# A nanobody against the helical face of a DUF86 protein

The target, a DUF86 domain-containing protein from Bacteroidota, presents a mostly helical site where hydrocarbon side chains lie among charged and polar ones. A binder has to cover the greasy parts without stripping water from polar groups and leaving them unpaired.

Target sequence: MSDILYSTELIESFITGTNSFEVYCKDLKTKGAVERHLGIIGEAVNKFLKESDQNKLVHAVQMISLRNRLIHSYDVVDDAIIWSIITRHLSPLKLEVQQKLGQ

Starting nanobody: DVQLVESGGGLVQPGGSLRLSCAYSGSGYRVVLVDWYRQAPGKERELVAGIILWRDPSADSTNYADSVKGRFTISRDSAKNTVYLQMNSLKPEDTAVYYCNADAPRRQRVYNYWGQGTQVTVSS

The two are predicted to dock like this:
Amino acid sequence: MSDILYSTELIESFITGTNSFEVYCKDLKTKGAVERHLGIIGEAVNKFLKESDQNKLVHAVQMISLRNRLIHSYDVVDDAIIWSIITRHLSPLKLEVQQKLGQ
Amino acid sequence: DVQLVESGGGLVQPGGSLRLSCAYSGSGYRVVLVDWYRQAPGKERELVAGIILWRDPSADSTNYADSVKGRFTISRDSAKNTVYLQMNSLKPEDTAVYYCNADAPRRQRVYNYWGQGTQVTVSS
Repeated sequence: MSDILYSTELIESFITGTNSFEVYCKDLKTKGAVERHLGIIGEAVNKFLKESDQNKLVHAVQMISLRNRLIHSYDVVDDAIIWSIITRHLSPLKLEVQQKLGQ
Repeated sequence: DVQLVESGGGLVQPGGSLRLSCAYSGSGYRVVLVDWYRQAPGKERELVAGIILWRDPSADSTNYADSVKGRFTISRDSAKNTVYLQMNSLKPEDTAVYYCNADAPRRQRVYNYWGQGTQVTVSS
């Protein structure tokens, strides 16, 4: 659970100052860092959900799917999908994890 | 500009089925995520199902809320720019207005669009 928060906050930090999709697409260093931490989030979510049927992270299932693509289908990495996820879908996940940790 | 048009809602008996459609149209856009939400009277809008629209449709990634898992299936027809929500084994608690929501990244930002909604009523 805390690994999810840490990597989410790192991604938010990495894209501070990346003000558009076009800039993100050309920034190979930021893309590499983001992709690495999306993988970490997806693995952490997957482990959490598998530990108990009662464990629920409503906003996290997309991260498992994305992680699987990053590991197994690297040549199909899709910047448009990643940009949508990191700009619109990470915040709901972060809030849900914070609530479950009591933060 | 992207437009989203939901259809396929209606009145159905418990245990029945409906298939919702979300057709998206617009030039110069690539829709990359489509989510189905629902809102019952007096409740907040909740995520029901989502699909990540990878360039290869055979690899699409789907997710479901626990309350619908095993009963609902999200899919797409990329030739028709349409996402479907197949709803089986419907229950009275599935009664809601169902909305599709789509993300379409552009040069500057991700544009997010909502449809106007389609009513699903499951009554015994």

Numbering is sequential along each chain and follows no antibody scheme. All structures and shifts in binding described here come from computation, and no experiment has checked them. In each trial, a script makes substitutions in the incumbent, the best binder so far, and the result is compared with it.

## The loop edges and the patch around target Phe21

Trial 1 changes leucine 53 to arginine in CDR2, where the leucine only grazes target Ile81. The variant ranks lower. The model cannot place it on the target with confidence, which so faint a contact does not explain.

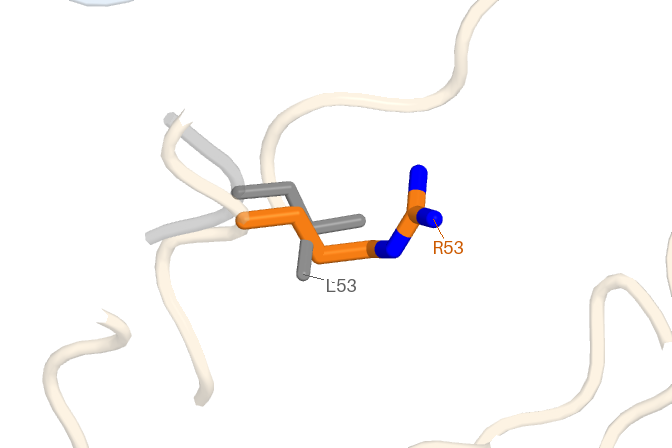
Leucine 53 to arginine, with no target residue near enough to draw; close-ups show the old side chain in gray, the new in orange and target residues in blue. The close-ups each come from a single predicted structure, whose polar contacts are dashed; the description keeps to bonds found in a majority of the models.

Trial 2 takes arginine 106 to serine, at a CDR3 position that brushes target Phe21. Predicted binding is essentially unchanged, and the incumbent stays. Serine is just as distant, suggesting that the long, charged side chain contributes little here.

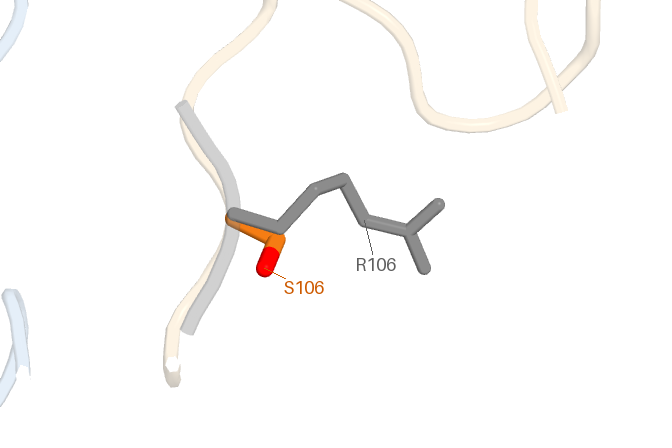
Arginine 106 to serine, with no target residue close enough to appear.

Trial 3 alters CDR3 with proline 105 to asparagine, arginine 107 to tyrosine and valine 110 to isoleucine. Pro105 rests on target Phe21 and Ala80, Arg107 pairs its backbone with that of target Phe21 and Glu22, and Val110 lies against target Trp83, Ser84 and Arg88. The set is predicted to strengthen binding and becomes the incumbent. Asn105 keeps the Ala80 contact, Tyr107 loses the backbone pairing, and Ile110 covers target Phe21, Ala80 and Trp83. Binder Asp35 gains a hydrogen bond to target His89. Better coverage of the hydrophobic patch may help, though no substitution is tested alone.

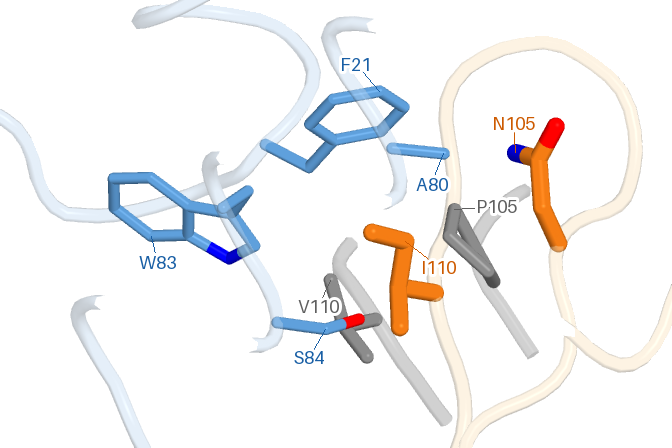
Valine 110 to isoleucine and proline 105 to asparagine near target Phe21, Ala80, Trp83 and Ser84, with the old binder laid onto the new pose.

## CDR1 and CDR2 over target Ile81 and His89

Trial 4 combines valine 32 to leucine, glycine 50 to tyrosine, tryptophan 54 to serine and asparagine 101 to leucine. On the target, Val32 touches Ile81, the Gly50 backbone hydrogen-bonds to Gln62, Trp54 covers Leu66, Arg69 and Ile81, and Asn101 hydrogen-bonds to Arg88. This design is less likely to bind, by the model. Leu32 adds target Ala80 and Tyr50 reaches target Gln62 and His89, but Ser54 hardly meets the surface and Leu101 can only lean on Arg88. The lost ring and lost hydrogen bond are both plausible costs.

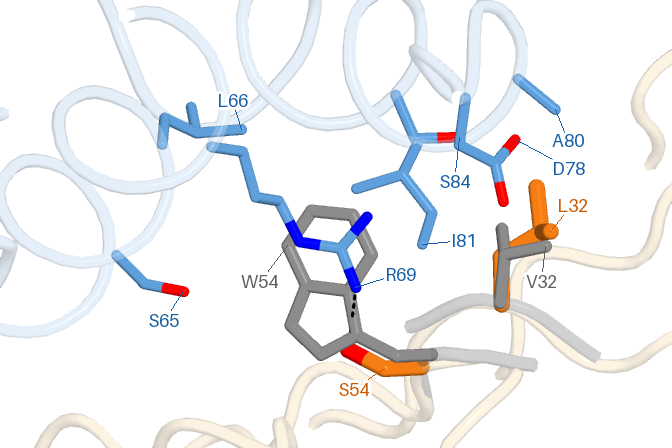
Tryptophan 54 to serine and valine 32 to leucine, with target Leu66, Arg69, Ala80 and Ile81.

Trial 5 brings arginine 30 to valine, isoleucine 52 to phenylalanine and alanine 102 to arginine. Arg30 forms a salt bridge with target Asp78, Ile52 nestles against target Gln62, Ile81 and Ile85, and Ala102 has no lasting contact. Together they are predicted to impair binding severely. No reliable complex emerges. Valine cannot keep the salt bridge and phenylalanine may be too bulky, but the causes cannot be separated.

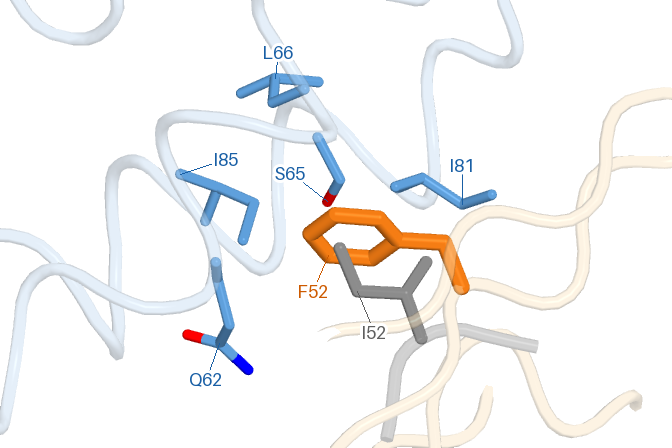
Isoleucine 52 to phenylalanine beside target Gln62, Ile81 and Ile85.

In trial 6 the substitutions are leucine 33 to proline, isoleucine 52 to asparagine, leucine 53 to lysine and arginine 109 to asparagine. Leu33 sits on target Ser84 and Arg88, Ile52 on target Gln62, Ile81 and Ile85, while Leu53 and Arg109 skim target Ile81 and Phe21 respectively. The variant ranks far lower. Its placement is uncertain; proline may distort CDR1, and asparagine offers a polar amide to a largely greasy spot.

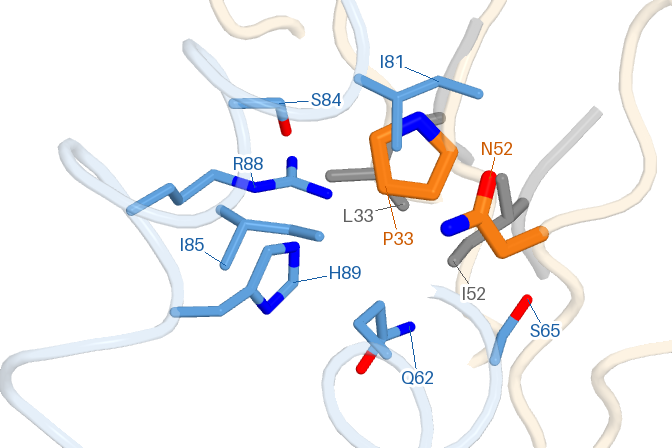
Leucine 33 to proline and isoleucine 52 to asparagine, facing target Gln62, Ile81, Ser84, Ile85 and Arg88.

Trial 7 tries leucine 33 to phenylalanine, leucine 53 to isoleucine and alanine 59 to glycine. Leu33 contacts target Ser84 and Arg88, while the other two just reach target Ile81 and Arg69 respectively. Binding is predicted to weaken. Phe33 meets target Ser84, Ile85 and His89, Ile53 stays marginal, and Gly59 has no steady partner. Binder Asp35 loses target His89 and binder Ile52 loses target Ile85, so the ring may be displacing its neighbors.

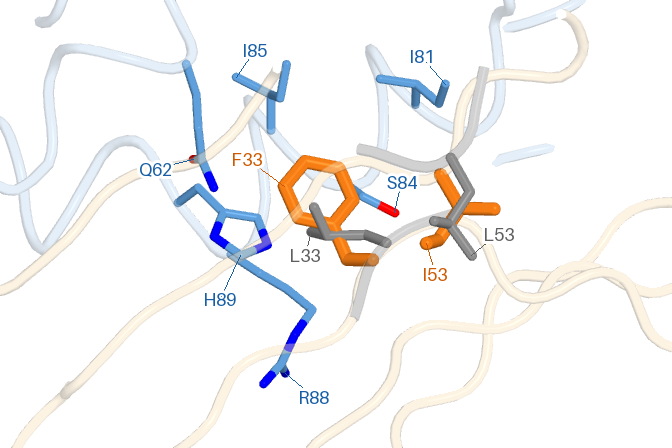
Leucine 33 to phenylalanine and leucine 53 to isoleucine, with target Ile81, Ser84, Ile85 and His89.

Trial 8 joins aspartate 35 to asparagine, isoleucine 52 to methionine, alanine 102 to arginine and asparagine 112 to glycine. Asp35 hydrogen-bonds to target His89, Ile52 fits against target Gln62, Ile81 and Ile85, Ala102 is unengaged, and Asn112 brushes target Arg88. By the model, the result is much less likely to bind. No dependable pose is found. Removing an acid and adding a base may suit the surroundings of Arg88 poorly, although trial 5 also changes positions 52 and 102, leaving either suspect.

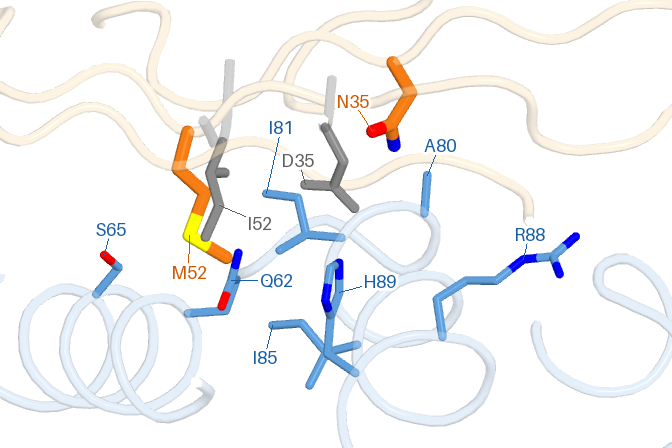
Isoleucine 52 to methionine and aspartate 35 to asparagine, near target Gln62, Ile81, Ile85 and His89.

Trial 9 changes only glycine 50 to asparagine, where the glycine backbone hydrogen-bonds to target Gln62. The substitution is predicted to improve binding and joins the incumbent. Asn50 hydrogen-bonds to target His89, and binder Leu33 now reaches target Ile85, though binder Ile52 leaves target Gln62. A compact amide probably supplies a polar partner that glycine lacks.

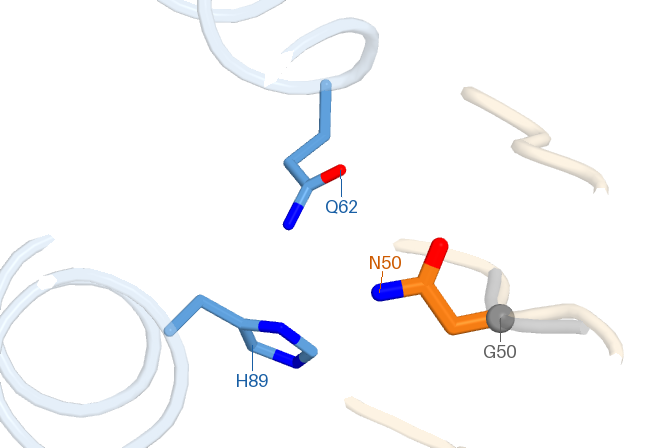
Glycine 50 to asparagine, with target Gln62 and His89.

## CDR3 from target Phe21 to Arg88

Trial 10 makes leucine 53 to arginine, asparagine 105 to aspartate and tyrosine 107 to leucine. Asn105 rests on target Ala80, while Leu53 and Tyr107 graze target Ile81 and Phe21 respectively. Predicted binding is greatly weakened. Arg53 stays marginal, Asp105 remains on Ala80, and Leu107 loses touch. Binder Leu33 comes off target Ser84 and Ile85, and binder Asp35 off target His89. A charge against alanine may be costly, and Arg53 already ranks lower alone.

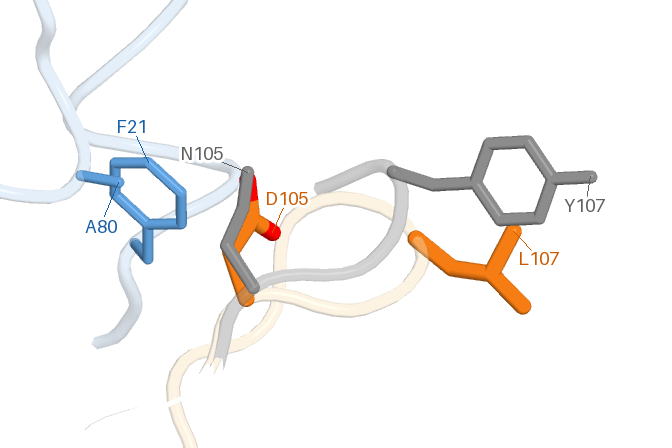
Asparagine 105 to aspartate and tyrosine 107 to leucine, by target Phe21 and Ala80.

Trial 11 is arginine 109 to threonine, at another position that scarcely reaches target Phe21. It ranks lower. Threonine makes the same faint contact, while binder Leu33 loses target Ile85. The local contacts offer no explanation, so the effect may be indirect.

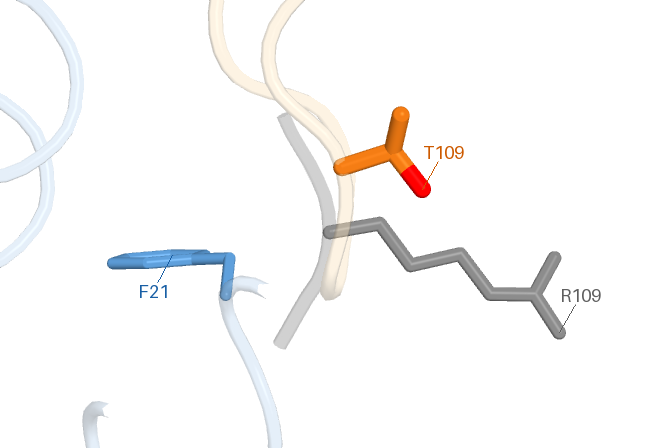
Arginine 109 to threonine beside target Phe21.

Trial 12 groups aspartate 103 to leucine, tyrosine 107 to arginine and isoleucine 110 to valine. Asp103 hydrogen-bonds to target Ser84 and forms a salt bridge with target Arg88, Tyr107 skims target Phe21, and Ile110 covers target Phe21, Ala80 and Trp83. The variant ranks about level with the incumbent, which is retained. Leu103 lies against Ser84 and Arg88, Arg107 stays peripheral, and Val110 keeps isoleucine's partners. The salt bridge appears dispensable, unless the other substitutions offset its loss.

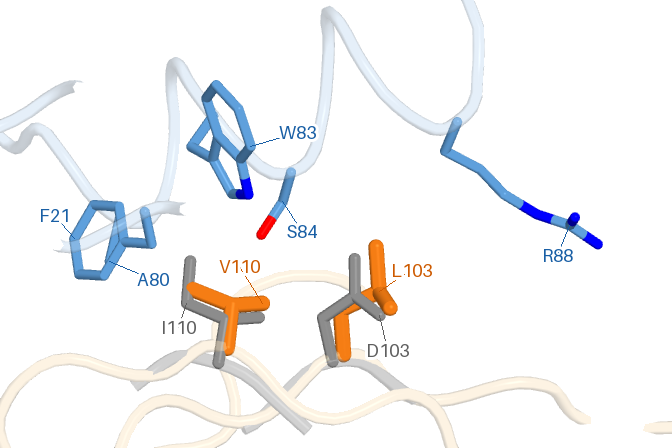
Isoleucine 110 to valine and aspartate 103 to leucine, with target Phe21, Ala80, Trp83, Ser84 and Arg88.

Trial 13 turns asparagine 112 to proline, where the asparagine lightly touches target Arg88. This is predicted to impair binding. Proline is equally marginal, but binder Val32 loses target Ala80 and binder Leu33 loses target Ser84 and Ile85. A constrained backbone at the base of CDR3 may unsettle neighboring CDR1.

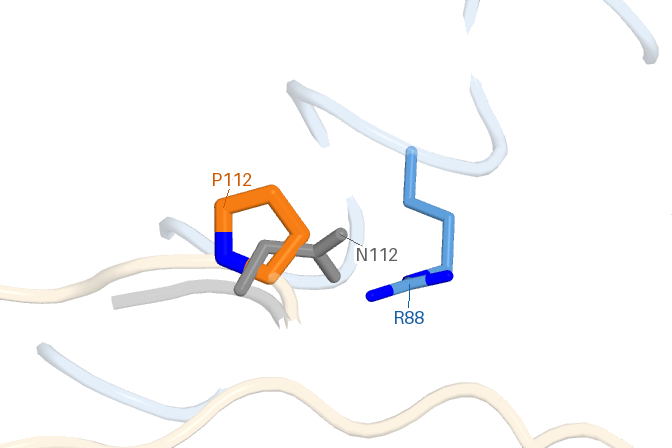
Asparagine 112 to proline next to target Arg88.

## The Arg69 and Arg88 flanks of the target

Trial 14 changes tryptophan 54 to tyrosine, replacing the ring that spans target Leu66, Arg69 and Ile81. The design is more likely to bind, by the model, and becomes the incumbent. Tyr54 keeps Arg69 and Ile81 and hydrogen-bonds to target Ser65. Binder Asn50 and Ile52 engage target Gln62, although binder Arg55 loses its salt bridge to target Asp78. The smaller ring, with its hydroxyl, plausibly fits this partly polar surface better.

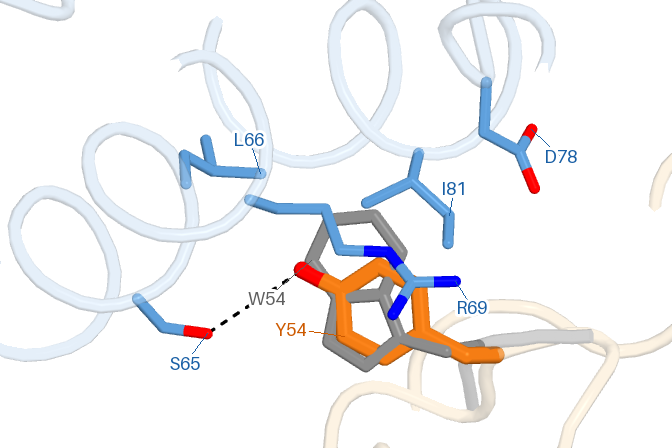
Tryptophan 54 to tyrosine among target Ser65, Leu66, Arg69, Asp78 and Ile81.

Trial 15 introduces isoleucine 51 to glutamine, aspartate 103 to tyrosine and glutamine 108 to phenylalanine. Ile51 brushes target Gln62, Asp103 hydrogen-bonds to target Ser84 and leans on target Arg88, and Gln108 pairs backbones with target Glu22. The combination ranks lower. Gln51 stays marginal, Tyr103 keeps both neighbors without the hydrogen bond, and Phe108 spreads over target Glu22, Cys25 and Lys26 without the backbone pairing. Binder Asp35 and Tyr37 gain bonds to target Arg88, but the added contacts apparently fail to repay the losses.

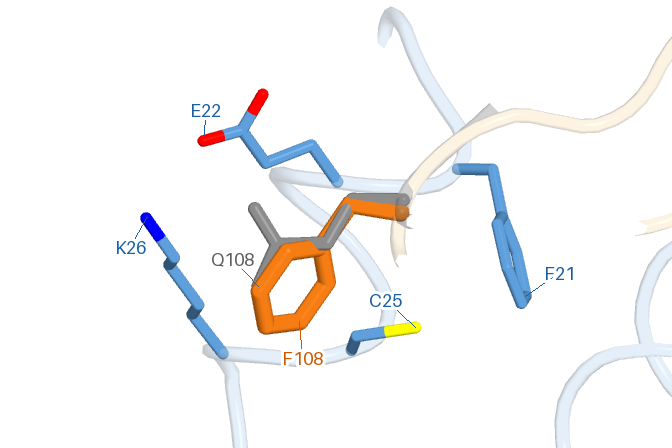
Glutamine 108 to phenylalanine beside target Phe21, Glu22, Cys25 and Lys26.

Trial 16 is leucine 33 to serine alone, at the CDR1 position that lies across target Ser84, Ile85 and Arg88. It is predicted to weaken binding sharply. The model no longer settles on a pose. Serine is probably too small and polar to fill the space, which marks Leu33 as a likely anchor.

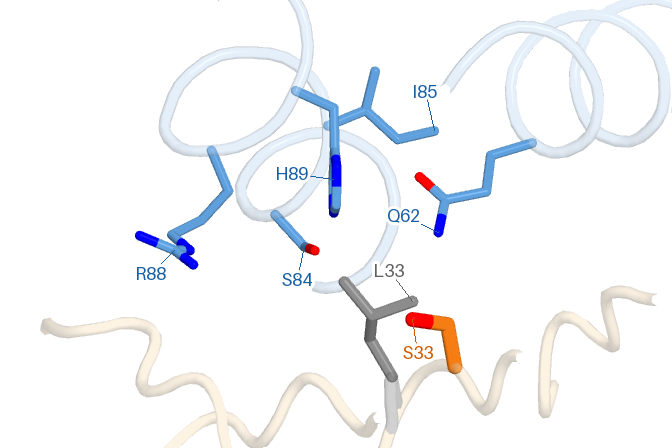
Leucine 33 to serine, facing target Ser84, Ile85, Arg88 and His89.

Trial 17 combines isoleucine 52 to valine, alanine 59 to glycine, aspartate 103 to asparagine and isoleucine 110 to valine. On the target, Ile52 contacts Gln62, Ile81 and Ile85, Ala59 grazes Arg69, Asp103 engages Ser84 and Arg88, and Ile110 covers Phe21, Ala80 and Trp83. The variant ranks higher and takes over as incumbent. Val52 gives up Ile85, the Gly59 backbone hydrogen-bonds to Arg69, Asn103 keeps the Ser84 hydrogen bond, and Val110 retains its patch. Target Arg88 gains a salt bridge from binder Asp35 and a hydrogen bond from binder Tyr37. These polar links may help, but credit belongs to the group, especially as Gly59 makes no such bond in trial 7.

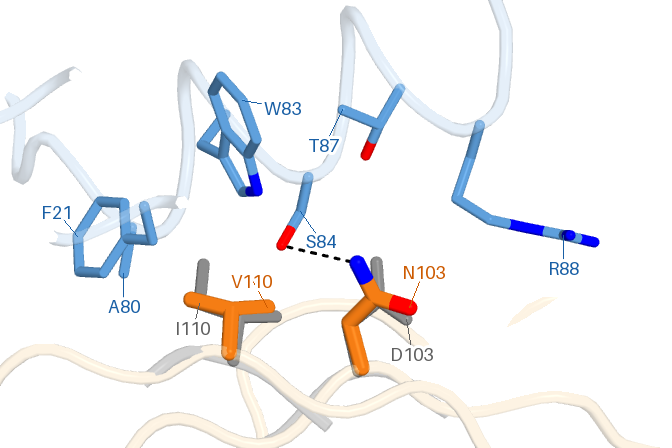
Isoleucine 110 to valine and aspartate 103 to asparagine, with target Phe21, Ala80, Trp83, Ser84 and Arg88.

Trial 18 applies leucine 33 to isoleucine, tyrosine 54 to tryptophan, serine 58 to alanine and glycine 59 to alanine. Leu33 rests on target Ser84 and Arg88, and Tyr54 on target Arg69 and Ile81; Ser58 skims Arg69, to which the Gly59 backbone hydrogen-bonds. Binding is predicted to be heavily impaired. The pose shifts: Ile33 keeps only Ser84, Trp54 regains target Leu66, Ala58 loses contact, and Ala59 lacks the backbone bond. Binder Leu47 also leaves target His59 and His89. Reversing trial 14 probably contributes, as may isoleucine's branching close to the backbone.

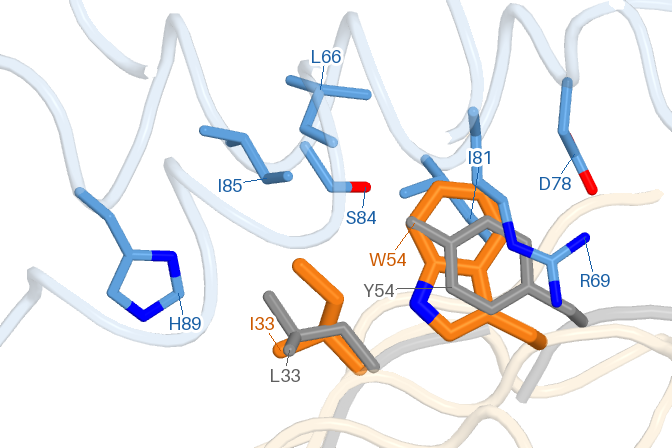
Tyrosine 54 to tryptophan and leucine 33 to isoleucine, with target Leu66, Arg69, Ile81, Ser84 and Ile85.

Trial 19 makes valine 52 to isoleucine, serine 58 to glycine and valine 110 to isoleucine. Val52 touches target Gln62 and Ile81, Ser58 brushes target Arg69, and Val110 covers target Phe21, Ala80 and Trp83. The design is less likely to bind, by the model. Ile52 regains target Ile85, Gly58 loses contact, and Ile110 adds no partner. Binder Ser61 loses its hydrogen bonds to target Gln62, so extra bulk or a looser CDR2 may disturb that polar network.

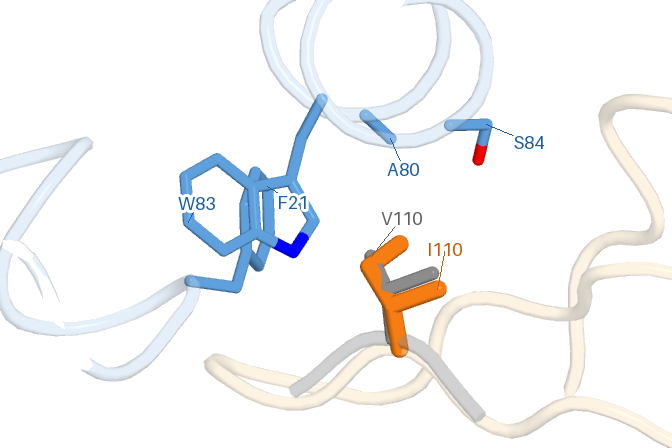
Valine 110 to isoleucine against target Phe21, Ala80, Trp83 and Ser84.

## What the site asks of a binder

The best design is the incumbent from trial 17, which ranks far higher than the start and has a confidently predicted interface. It carries Asn50, Val52, Tyr54, Gly59, Asn103, Asn105 and Tyr107, with position 110 back at valine.

Final nanobody: DVQLVESGGGLVQPGGSLRLSCAYSGSGYRVVLVDWYRQAPGKERELVANIVLYRDPSGDSTNYADSVKGRFTISRDSAKNTVYLQMNSLKPEDTAVYYCNANANRYQRVYNYWGQGTQVTVSS

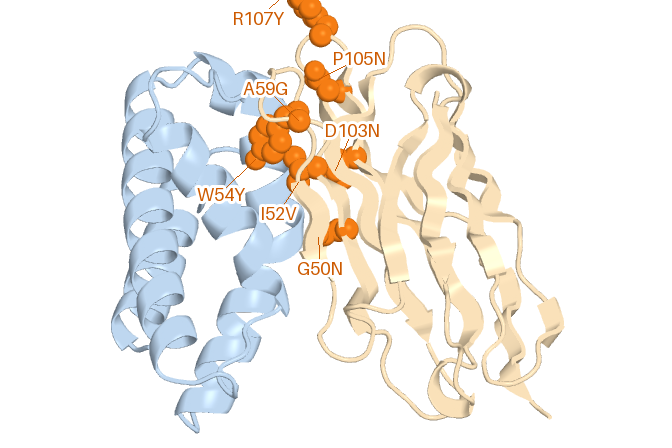
The final complex, with the target in pale blue, the binder in pale orange and side chains that differ from the start as orange spheres.

The predictions favor modest aliphatic side chains on the target's helices: Leu33 against Ser84 and Arg88, Val32 and Val52 on Ile81, and Val110 on Phe21, Ala80 and Trp83. Leu33 has the clearest support, since every design replacing it ranks lower, including a single substitution. Tyrosine is preferred to tryptophan at position 54, over target Arg69 and Ile81, although its bond to target Ser65 does not persist in the final model.

Around these, the favored design supplies polar partners. Binder Asn50 meets target Gln62 and His89, Asp35 meets target Arg88 and His89, and Tyr37 and Asn101 also bond to Arg88. Binder Asn103 bonds to target Ser84, Ser61 to target Gln62 and Ser65, and the backbones of Gly59 and Gln108 to target Arg69 and Glu22 respectively. Binder Arg30 and Asp66 form salt bridges with target Asp78 and Lys56. Of these polar choices, only Asn50 is tested alone.

The predictions argue against serine at binder position 33, arginine at 53, threonine at 109 and proline at 112. On weaker, combined evidence, they also disfavor bulky or polar residues at 52, arginine at 102, and large rings that add surface contact at the price of hydrogen bonds.